Mutating a nanobody against a bacterial transcriptional regulator, one mutant after another

The target is a helix-turn-helix transcriptional regulator from Companilactobacillus futsaii, or possibly one domain of it: MCENNKLEIAVKIFKIREKLGWTRSKLAQEANVLESTVVEIESGNNINIETLSKLATAMGKKVTINIE
The binder is a nanobody, which began as this sequence: QVQLVESGGGVVQPGRSLRLSCAASGSTSRIYSMGWYRQAPGKQRELVASISSSGGETNYADSVKGRFTISRDNSKNTMYLQMNSLKPEDTAVYYCYADNVRFDDDGDLTVTLYWGQGTQVTVSS

Structure prediction before any mutation:
């Protein structure tokens, strides 16, 4: 379950990046993160909310935060 | 969607140990990470420790490294904080926290934060 959630996030990021035609280096540049960070996230590792938000924003996606 | 219930707080002498528990219930399948924050009177809430849903990635505040250990039991949907070598500066209300992370079909990111009601830890000097 926990491992599946990391893989789901990784696959989503990979697919969005590929649809844009971007390399991992291009995504890293646009998100102001290291290329190694993009590699790790697309491999299902070292995922954190701040980095996910930067990647989503860089790829032109909305980020919504709910507090319940 | 998600309810978090803390337990295990109390009053202890310096140098003693406590173990906090946080039980998660409800729609827990999308929880990405859980953790503990604490807030002492008149101070800002600070991160104490966090753990990924898989249990493989942990983070600790510098002030608790080597003394506190975060863990989880996925079969019980419960997270634990083992607090050893307690100091008066550890006195605070400890809050359990969880996040839910979701990408929709359009690729938009939604993060939902859940908080427990808190449990008091008091270390008398």
């Amino acid at each position: 379950m926990c491992e599946n959630n990391k893989l789901e996030i990784a696959v989503k990021i990979f697919k969005i990046r590929e649809k844009l035609g971007w390399t991992r280096s291009k995504l890293a540049q646009e998100a102001n993160v290291l290329e190694s960070t993009v590699v790790e996230i697309e491999s299902g590792n070292n995922i954190n909310i701040e980095t996910l938000s930067k990647l989503a924003t860089a790829m032109g996606k909305k980020v919504t935060i709910n507090i319940e | 969607q998600v309810q978090l219930v803390e337990s295990g707080g109390g009053v202890v002498q310096p140098g003693r140990s406590l173990r906090l528990s946080c039980a998660a219930s409800g729609s827990t399948s999308r929880i990405y990470s859980m953790g503990w924050y604490r807030q002492a009177p008149g101070k800002q809430r600070e991160l104490v420790a966090s753990i990924s849903s898989s249990g493989g990635e942990t983070n600790y505040a510098d002030s608790v490294k080597g003394r506190f250990t975060i863990s989880r039991d996925n079969s019980k949907n419960t997270m634990y904080l083992q607090m050893n070598s307690l100091k008066p500066e550890d006195t605070a209300v400890y809050y359990c926290y969880a996040d839910n992370v979701r990408f929709d079909d359009d690729g938009d990111l939604t993060v939902t934060l859940y908080w427990g009601q808190g449990t008091q830890v008091t270390v008398s000097s």
Residues are numbered sequentially along each chain, and everything I'll describe, structures and outcomes alike, was computed as a judgement of interface quality, with no experiment behind it.

The first mutant was L113K, in CDR3, with the starting design as the reference. The predicted grip of the L113K variant on the target tightened, so the mutation was kept and this became the new reference. L113 had packed against the target's I65 and I67, while its backbone paired with N66 and E68. K113 kept the backbone pairing and the contact with I67, but gave up I65. Elsewhere the binder's D105 lost its salt bridge to the target's K12, and F103 reached I16. My inference is that a positive charge suits a spot beside the acidic E68, although no salt bridge between them was modelled.

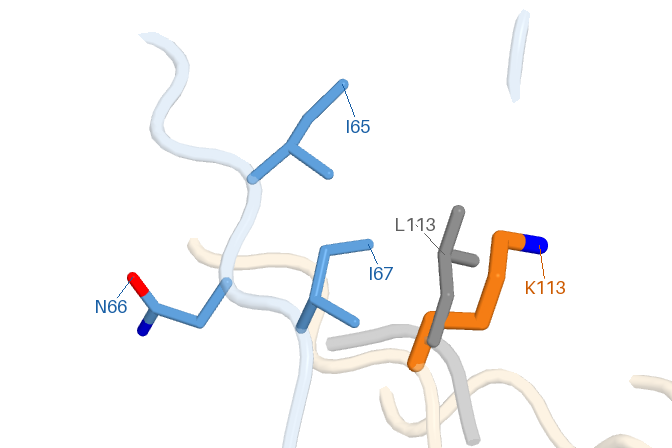
Close-up of L113K with the target's I65, N66 and I67; the old side chain is gray, the new one orange and the target's residues blue. The close-ups each come from a single predicted structure, whose polar contacts are dashed; the text counts only contacts that most of the models share.

Next came T110Q, also in CDR3. What T110Q produced, where the target was concerned, was unaltered predicted binding, and the reference stayed as it was. T110 had only brushed the target's T64 and N66, and Q110 did the same. Nearby, the binder's V111 picked up I65, while S54 lost a hydrogen bond to K6. One polar side chain had replaced another at a place with little contact, which probably explains why so little changed.

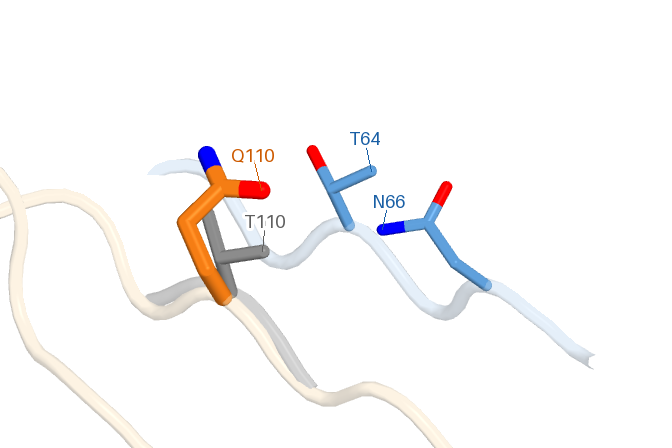
Close-up of T110Q with the target's T64 and N66.

The next mutant paired T28S in CDR1 with L109F in CDR3. A note on T28S with L109F: predicted binding went down, and neither mutation was kept. Residue 28 had no lasting contact with the target before or after. L109 had packed on the target's L52, A56 and V63, with its backbone paired to K62 and T64. F109 held the backbone pairing, L52 and A56, lost V63, and spread onto K12, I13 and I16. Meanwhile the binder's own F103 lost I13 and I16. Perhaps the bulkier ring displaced F103 from that greasy patch, but the two mutations weren't tested apart.

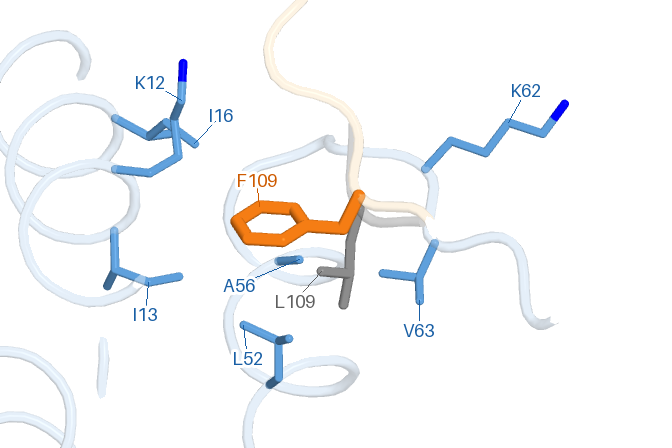
Close-up of L109F with the target's K12, I13, I16, L52, A56, K62 and V63.

Then G55N in CDR2 was combined with V101L in CDR3. Together they left the binder a weaker one, by prediction, and the reference didn't move. G55 had made no steady contact, whereas N55 formed a hydrogen bond to the target's N46. V101 had packed on I9 and made a backbone hydrogen bond to N5. L101 kept I9 and added L52, but the bond to N5 was gone, and the binder's Y32 no longer packed on L52. The larger leucine may simply have taken Y32's place there, though the pair can't be separated.

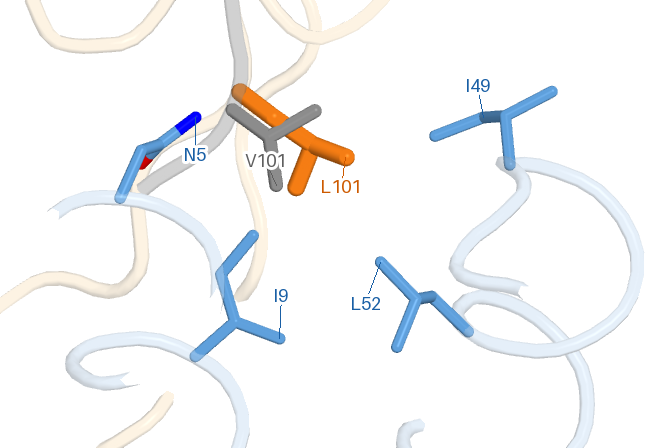
Close-up of V101L with the target's N5, I9, I49 and L52.

The following mutant carried three mutations: Y32L in CDR1, E57D in CDR2 and Y114R in CDR3. Versus the reference, it was predicted to bind equally well, and none of the three was carried forward. Y32 had packed on the target's K6, I47, I49 and L52, and its side chain had bonded to the backbone of I47. L32 touched only I47 and N48. D57 lost a light touch on N46. R114 kept the packing on E68 and added a salt bridge to it. Opposite charges attract, so that new bridge may have paid for the lost tyrosine, but that's a guess about a mixed result.

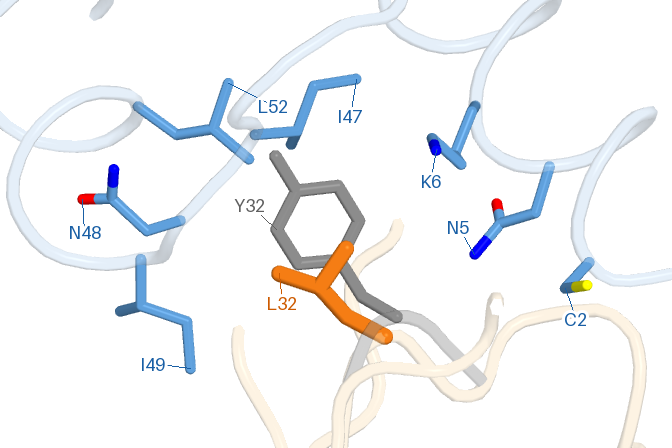
Close-up of Y32L with the target's C2, N5, K6, I47, N48, I49 and L52.

S54D in CDR2 and V111I in CDR3 were tried together. The computed grip of this variant on the target tightened, and both mutations went into the new reference. S54 had packed on the target's K6 and given it a hydrogen bond. D54 made a salt bridge to K6 instead, and packed on E3 as well. I111 did just what V111 had done, packing on I49 with its backbone paired to T64 and N66. An acid facing a lysine is the likelier source of the gain, yet nothing here isolates it from the extra bulk of the isoleucine.

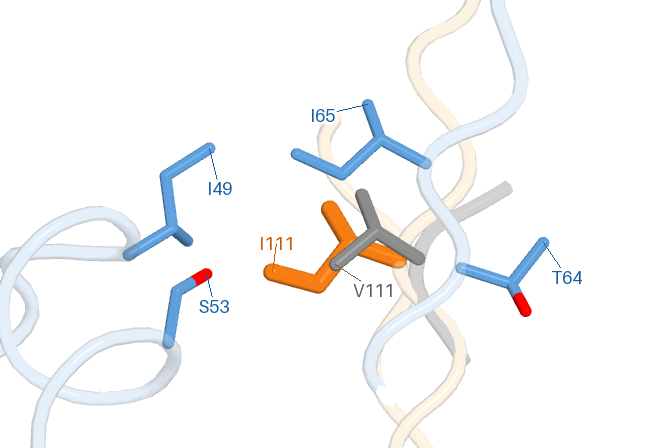
Close-up of V111I with the target's I49, S53, T64 and I65.

Residue 54 was changed again, as D54W, alongside L109V. What the pair produced, where the target was concerned, was far weaker predicted binding, so the reference was unchanged. W54 packed on the target's N5, K6, I9 and I47, but the salt bridge to K6 was gone. V109 kept its backbone pairing with K62 and T64, while its side chain lost L52, A56 and V63. One mutation removed a charge and the other shortened a greasy side chain. Either could plausibly hurt, and their shares are unknown.

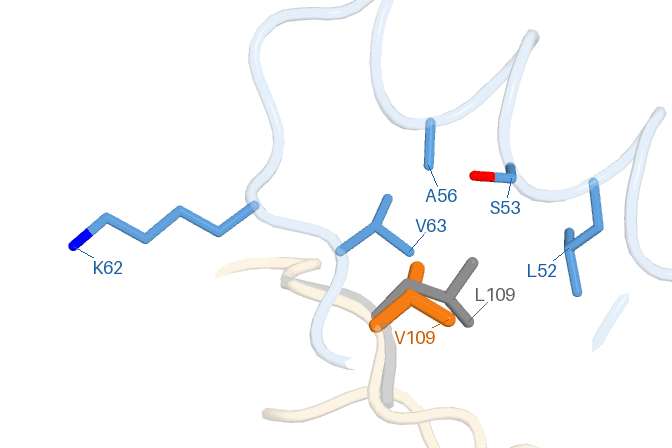
Close-up of L109V with the target's L52, S53, A56, K62 and V63.

The next mutant had Y32W in CDR1, with F103Y and T110A in CDR3. The note on this trio: predicted binding went down, and the reference stood. W32 kept the tyrosine's packing on the target's K6, I9, I47, I49 and L52, and added N46. Its side-chain hydrogen bond moved from the backbone of N46 to that of I47. Y103 still packed on I9, K12 and I16 but lost I13. A110 brushed only T64. A possible reason is that the tyrosine at 103 brought a polar hydroxyl to a largely greasy patch, though the three changes came as a set.

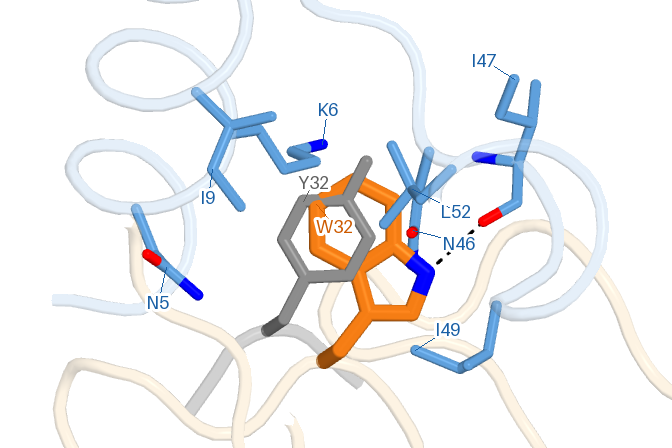
Close-up of Y32W with the target's N5, K6, I9, N46, I47, I49 and L52.

S29F in CDR1, E57S in CDR2 and K113F in CDR3 followed. They left the binder a much weaker one, according to the prediction, and none was kept. S29 had lightly touched the target's C2 and N5, and F29 held neither. E57 had packed on N45, and S57 made no steady contact. F113 gained packing on I49 and I65, with its backbone still paired to N66 and E68. The binder's Y32 also lost I9. Two charged side chains had gone, and the added greasy contact evidently didn't make up for the whole set of changes.

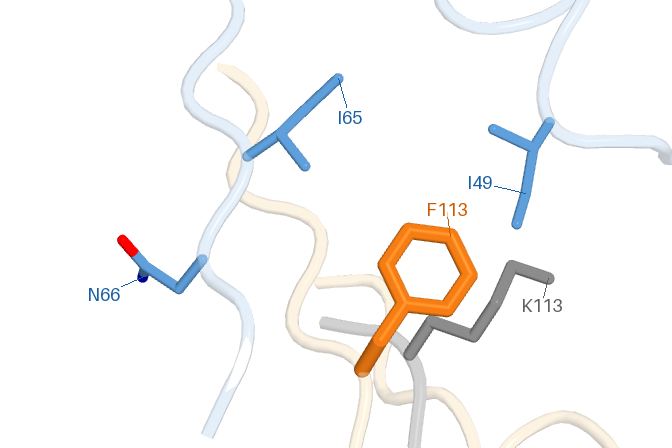
Close-up of K113F with the target's I49, I65 and N66.

Then came D99L with D108Y, both in CDR3. Versus the reference, this mutant was predicted to bind far worse, and it was set aside. In the reference, D99 packed on the target's I49, while D108 packed on K62 and its side chain bonded to the backbone of K62. For the mutant, the model couldn't settle on how the two proteins fit together, so there are no new contacts worth reading. Losing two negative charges near a lysine-bearing surface may have contributed, but the contacts can't show it.

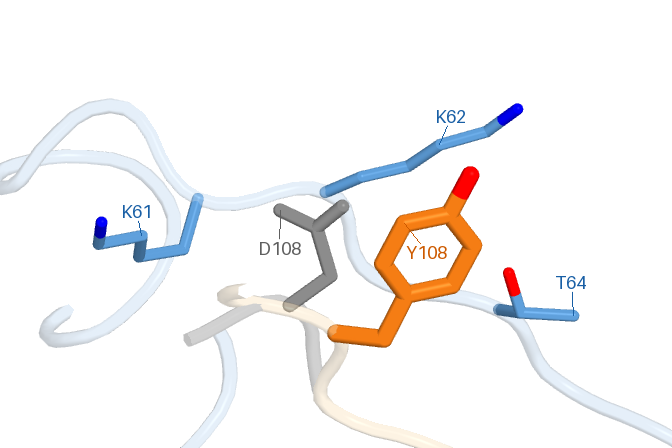
Close-up of D108Y with the target's K61, K62 and T64.

Three more CDR3 mutations came together: D99E, N100A and G107D. The predicted grip of this variant on the target tightened, and all three were carried into the new reference. E99 only grazed the target's I49, where D99 had packed on it. Residue 100 made no steady contact either way. G107 had merely brushed I16 and K61, but D107 packed on both and formed salt bridges to K12 and K19. Elsewhere the binder's I31 gained a backbone hydrogen bond to N5, while L109 lost L52 and V63. The new acid between lysines is the most visible improvement, so it probably matters most, though no variant tested it alone.

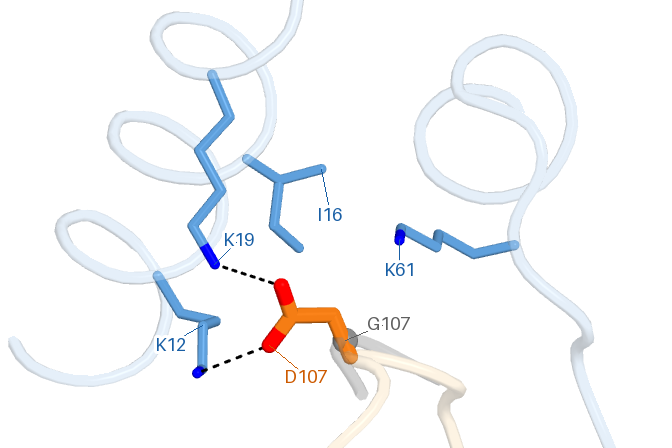
Close-up of G107D with the target's K12, I16, K19 and K61.

E99Y and D106E, again in CDR3, were next. What they produced, where the target was concerned, was weaker predicted binding, and the reference held. Y99 packed on the target's I49, which E99 had only grazed. E106 kept the backbone hydrogen bond to K61 that D106 had made. The binder's L109 even regained L52 and V63, though Y32 lost L52. On paper that's a fair trade, and the contacts don't explain the drop.

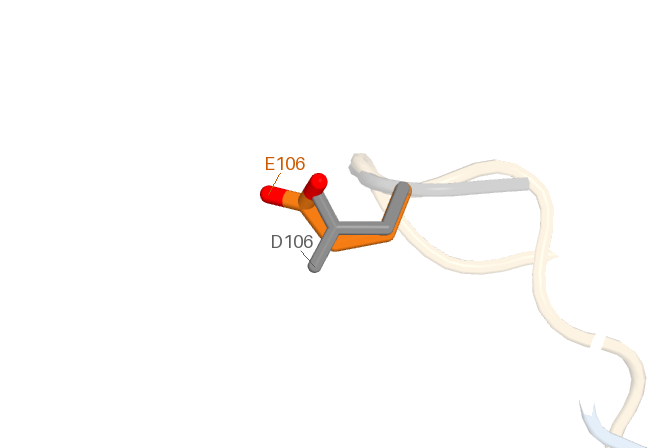
Close-up of D106E, where no target residue is close enough to be drawn.

The next mutant joined S53T in CDR2 to D108A in CDR3. For S53T with D108A, the note reads: predicted binding went down, and by a lot. Neither was kept. S53 had lightly touched the target's M1, C2, E3, N5 and K6, and T53 touched only C2. D108 had packed on K62 and bonded through its side chain to that residue's backbone; A108 just skimmed K62. The binder's Y32 also lost I9 and L52, even as D107 gained a salt bridge to K61. Alanine has neither charge nor a polar group to offer, which fits the loss at 108 without proving it was the cause.

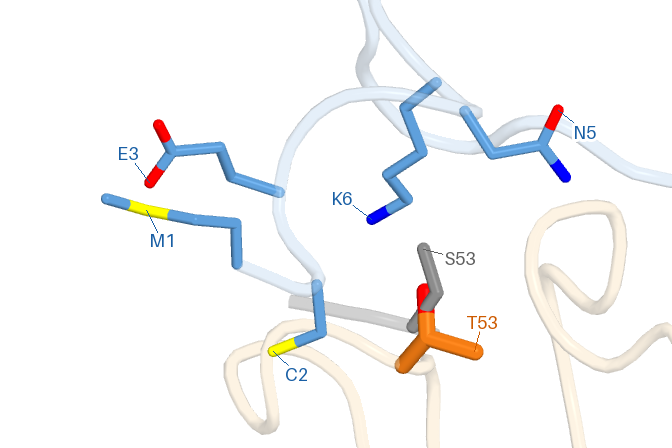
Close-up of S53T with the target's M1, C2, E3, N5 and K6.

T28L in CDR1 was then combined with D107Q and D108E in CDR3. The three left the binder a far weaker one in the prediction, and the reference stayed put. L28 brushed the target's M1, as T28 had. Q107 lost the salt bridges to K12 and K19 along with the packing on I16, and only skimmed K61. E108 still packed on K62, but its hydrogen bond now went to T64 instead of the backbone of K62. Glutamine is polar but uncharged, so it can't replace the aspartate's salt bridges. That's a reasonable partial explanation for a triple change.

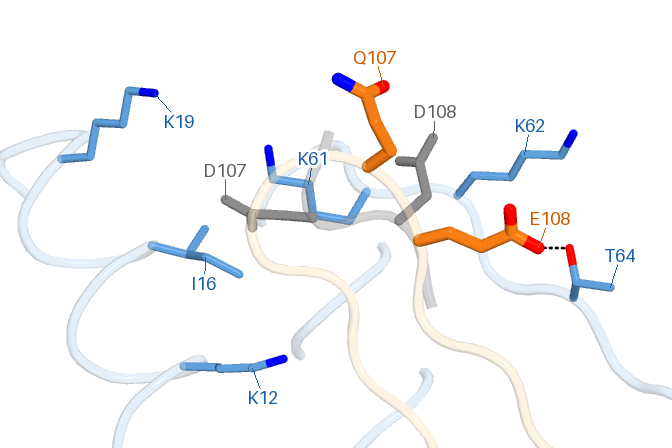
Close-up of D107Q and D108E with the target's K12, I16, K19, K61, K62 and T64.

S53F and D54Q, neighbours in CDR2, went in together. Versus the reference, the pair was predicted to bind far worse, and both were dropped. F53 packed on the target's M1 in place of the light touches S53 had made. Q54 packed on K6, N45 and I47 but had no salt bridge to K6. Farther off, the binder's Y32 lost I9 and L52, and I31 lost its backbone bond to N5. Again a charge facing a lysine had been removed, which may be part of the reason, with the bulky F53 a second suspect.

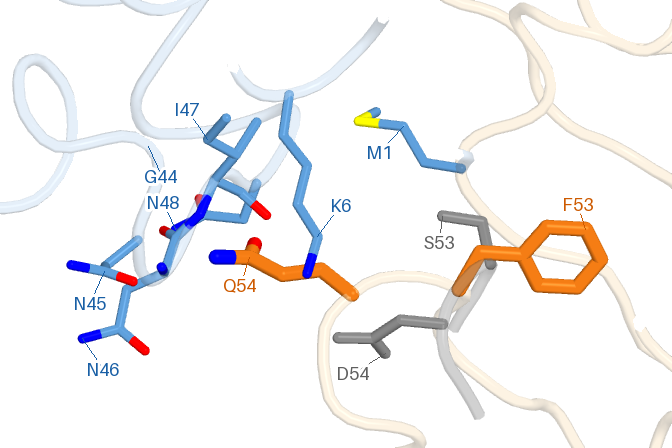
Close-up of D54Q and S53F, with the old binder laid onto the new pose and the target's M1, K6, G44, N45, N46, I47 and N48.

F103W in CDR3 was tested alone. The predicted grip of the F103W variant on the target neither tightened nor loosened, and the reference kept its phenylalanine. F103 had packed on the target's I9, K12, I13 and I16. W103 kept all but I9, and the binder's L109 picked up V63. Both side chains are large, aromatic and mostly greasy, so a near-even exchange makes sense.

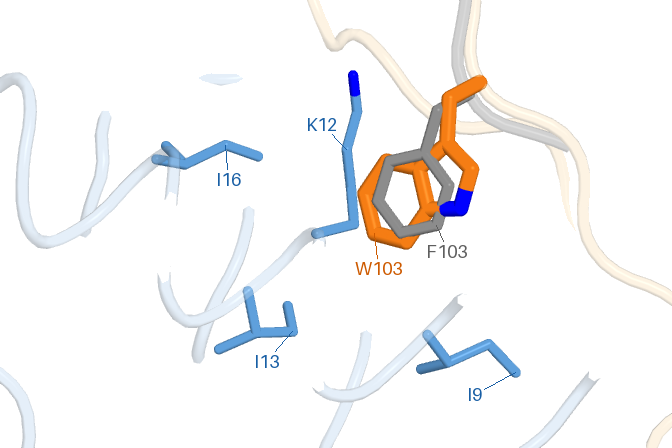
Close-up of F103W with the target's I9, K12, I13 and I16.

Next were Y32R in CDR1 and two CDR3 mutations, T110S and T112L. What this trio produced, where the target was concerned, was far weaker predicted binding, and nothing was carried forward. Y32 had packed on the target's I9, I47 and L52; R32 packed on K6, I9 and I49. S110 gained a hydrogen bond to T64. L112 kept N66 but lost E68. The binder's R30 and I31 both lost their backbone hydrogen bonds to N5. Putting a positive arginine against the positive K6 is a likely handicap, though the other two mutations share the result.

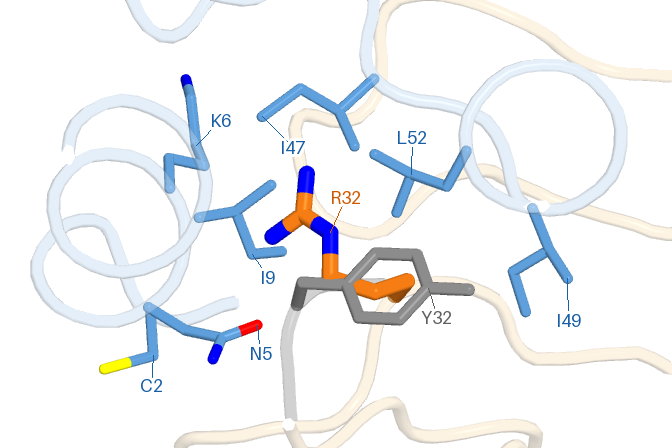
Close-up of Y32R with the target's C2, N5, K6, I9, I47, I49 and L52.

F103I was also tested alone. The note on F103I: predicted binding stayed put, and the reference was retained. I103 packed only on the target's K12, losing I9, I13 and I16. In exchange, the binder's L109 gained L52 and K113 gained I49. Isoleucine is still greasy, and those gains elsewhere may have covered for its smaller reach.

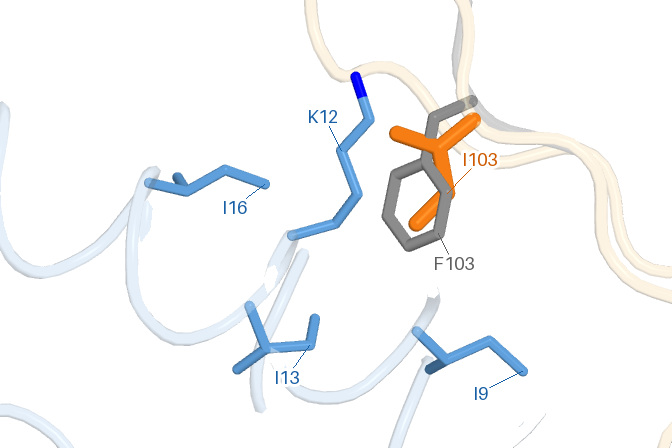
Close-up of F103I with the target's I9, K12, I13 and I16.

That was the end of the series, and the best design was the reference set by D99E, N100A and G107D. It also carried L113K, S54D and V111I, and was predicted to bind far better than the starting design: QVQLVESGGGVVQPGRSLRLSCAASGSTSRIYSMGWYRQAPGKQRELVASISSDGGETNYADSVKGRFTISRDNSKNTMYLQMNSLKPEDTAVYYCYAEAVRFDDDDDLTITKYWGQGTQVTVSS

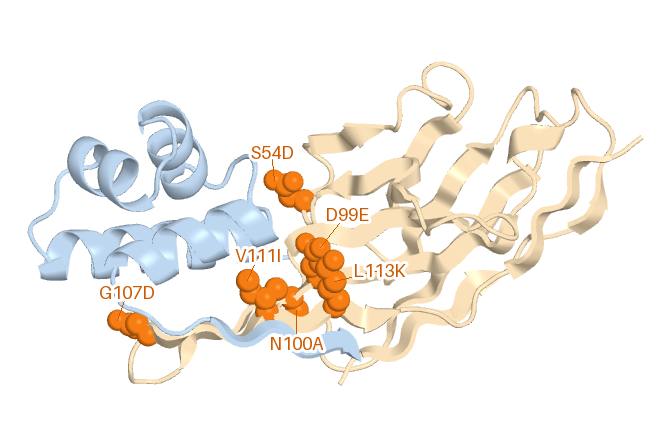
The whole final complex, with the target pale blue, the binder pale orange, and the side chains that differ from the start shown as orange spheres.

So what does this target want from a binder? The predictions favor acids facing its lysines. Aspartate at 54 pairs with K6, and aspartate at 107 pairs with K12 and K19. Every mutant that removed either charge fell far behind, always in company with other mutations. Aspartate at 108, against K62, also looks worth keeping: tyrosine, alanine and even glutamate there all came in mutants that did far worse.

Between those charges, the predictions favor greasy side chains. Position 103 needs one, but isn't fussy: tryptophan and isoleucine each matched phenylalanine when tested alone. Leucine at 109 seems to be the right size, since both a larger and a smaller replacement appeared in losing mutants. Isoleucine at 111 sits well on I49 and L52, though its own contribution was never isolated. At 32, tyrosine was never beaten, and arginine there looks risky beside K6.

Along the strand-like edge of CDR3, the backbone pairing with T64, N66 and E68 lasted through nearly every mutant, good or bad, so it seems necessary but not sufficient. Lysine at 113 is the one gain shown by a single mutation, and it favors a positive charge near E68. Position 110 tolerated glutamine and offers little to work with.

What to avoid, then, is trading a charge that faces a lysine for extra greasy surface, or judging a mutation by how many neighbours it touches. Several mutants here gained contacts and were still predicted to bind worse.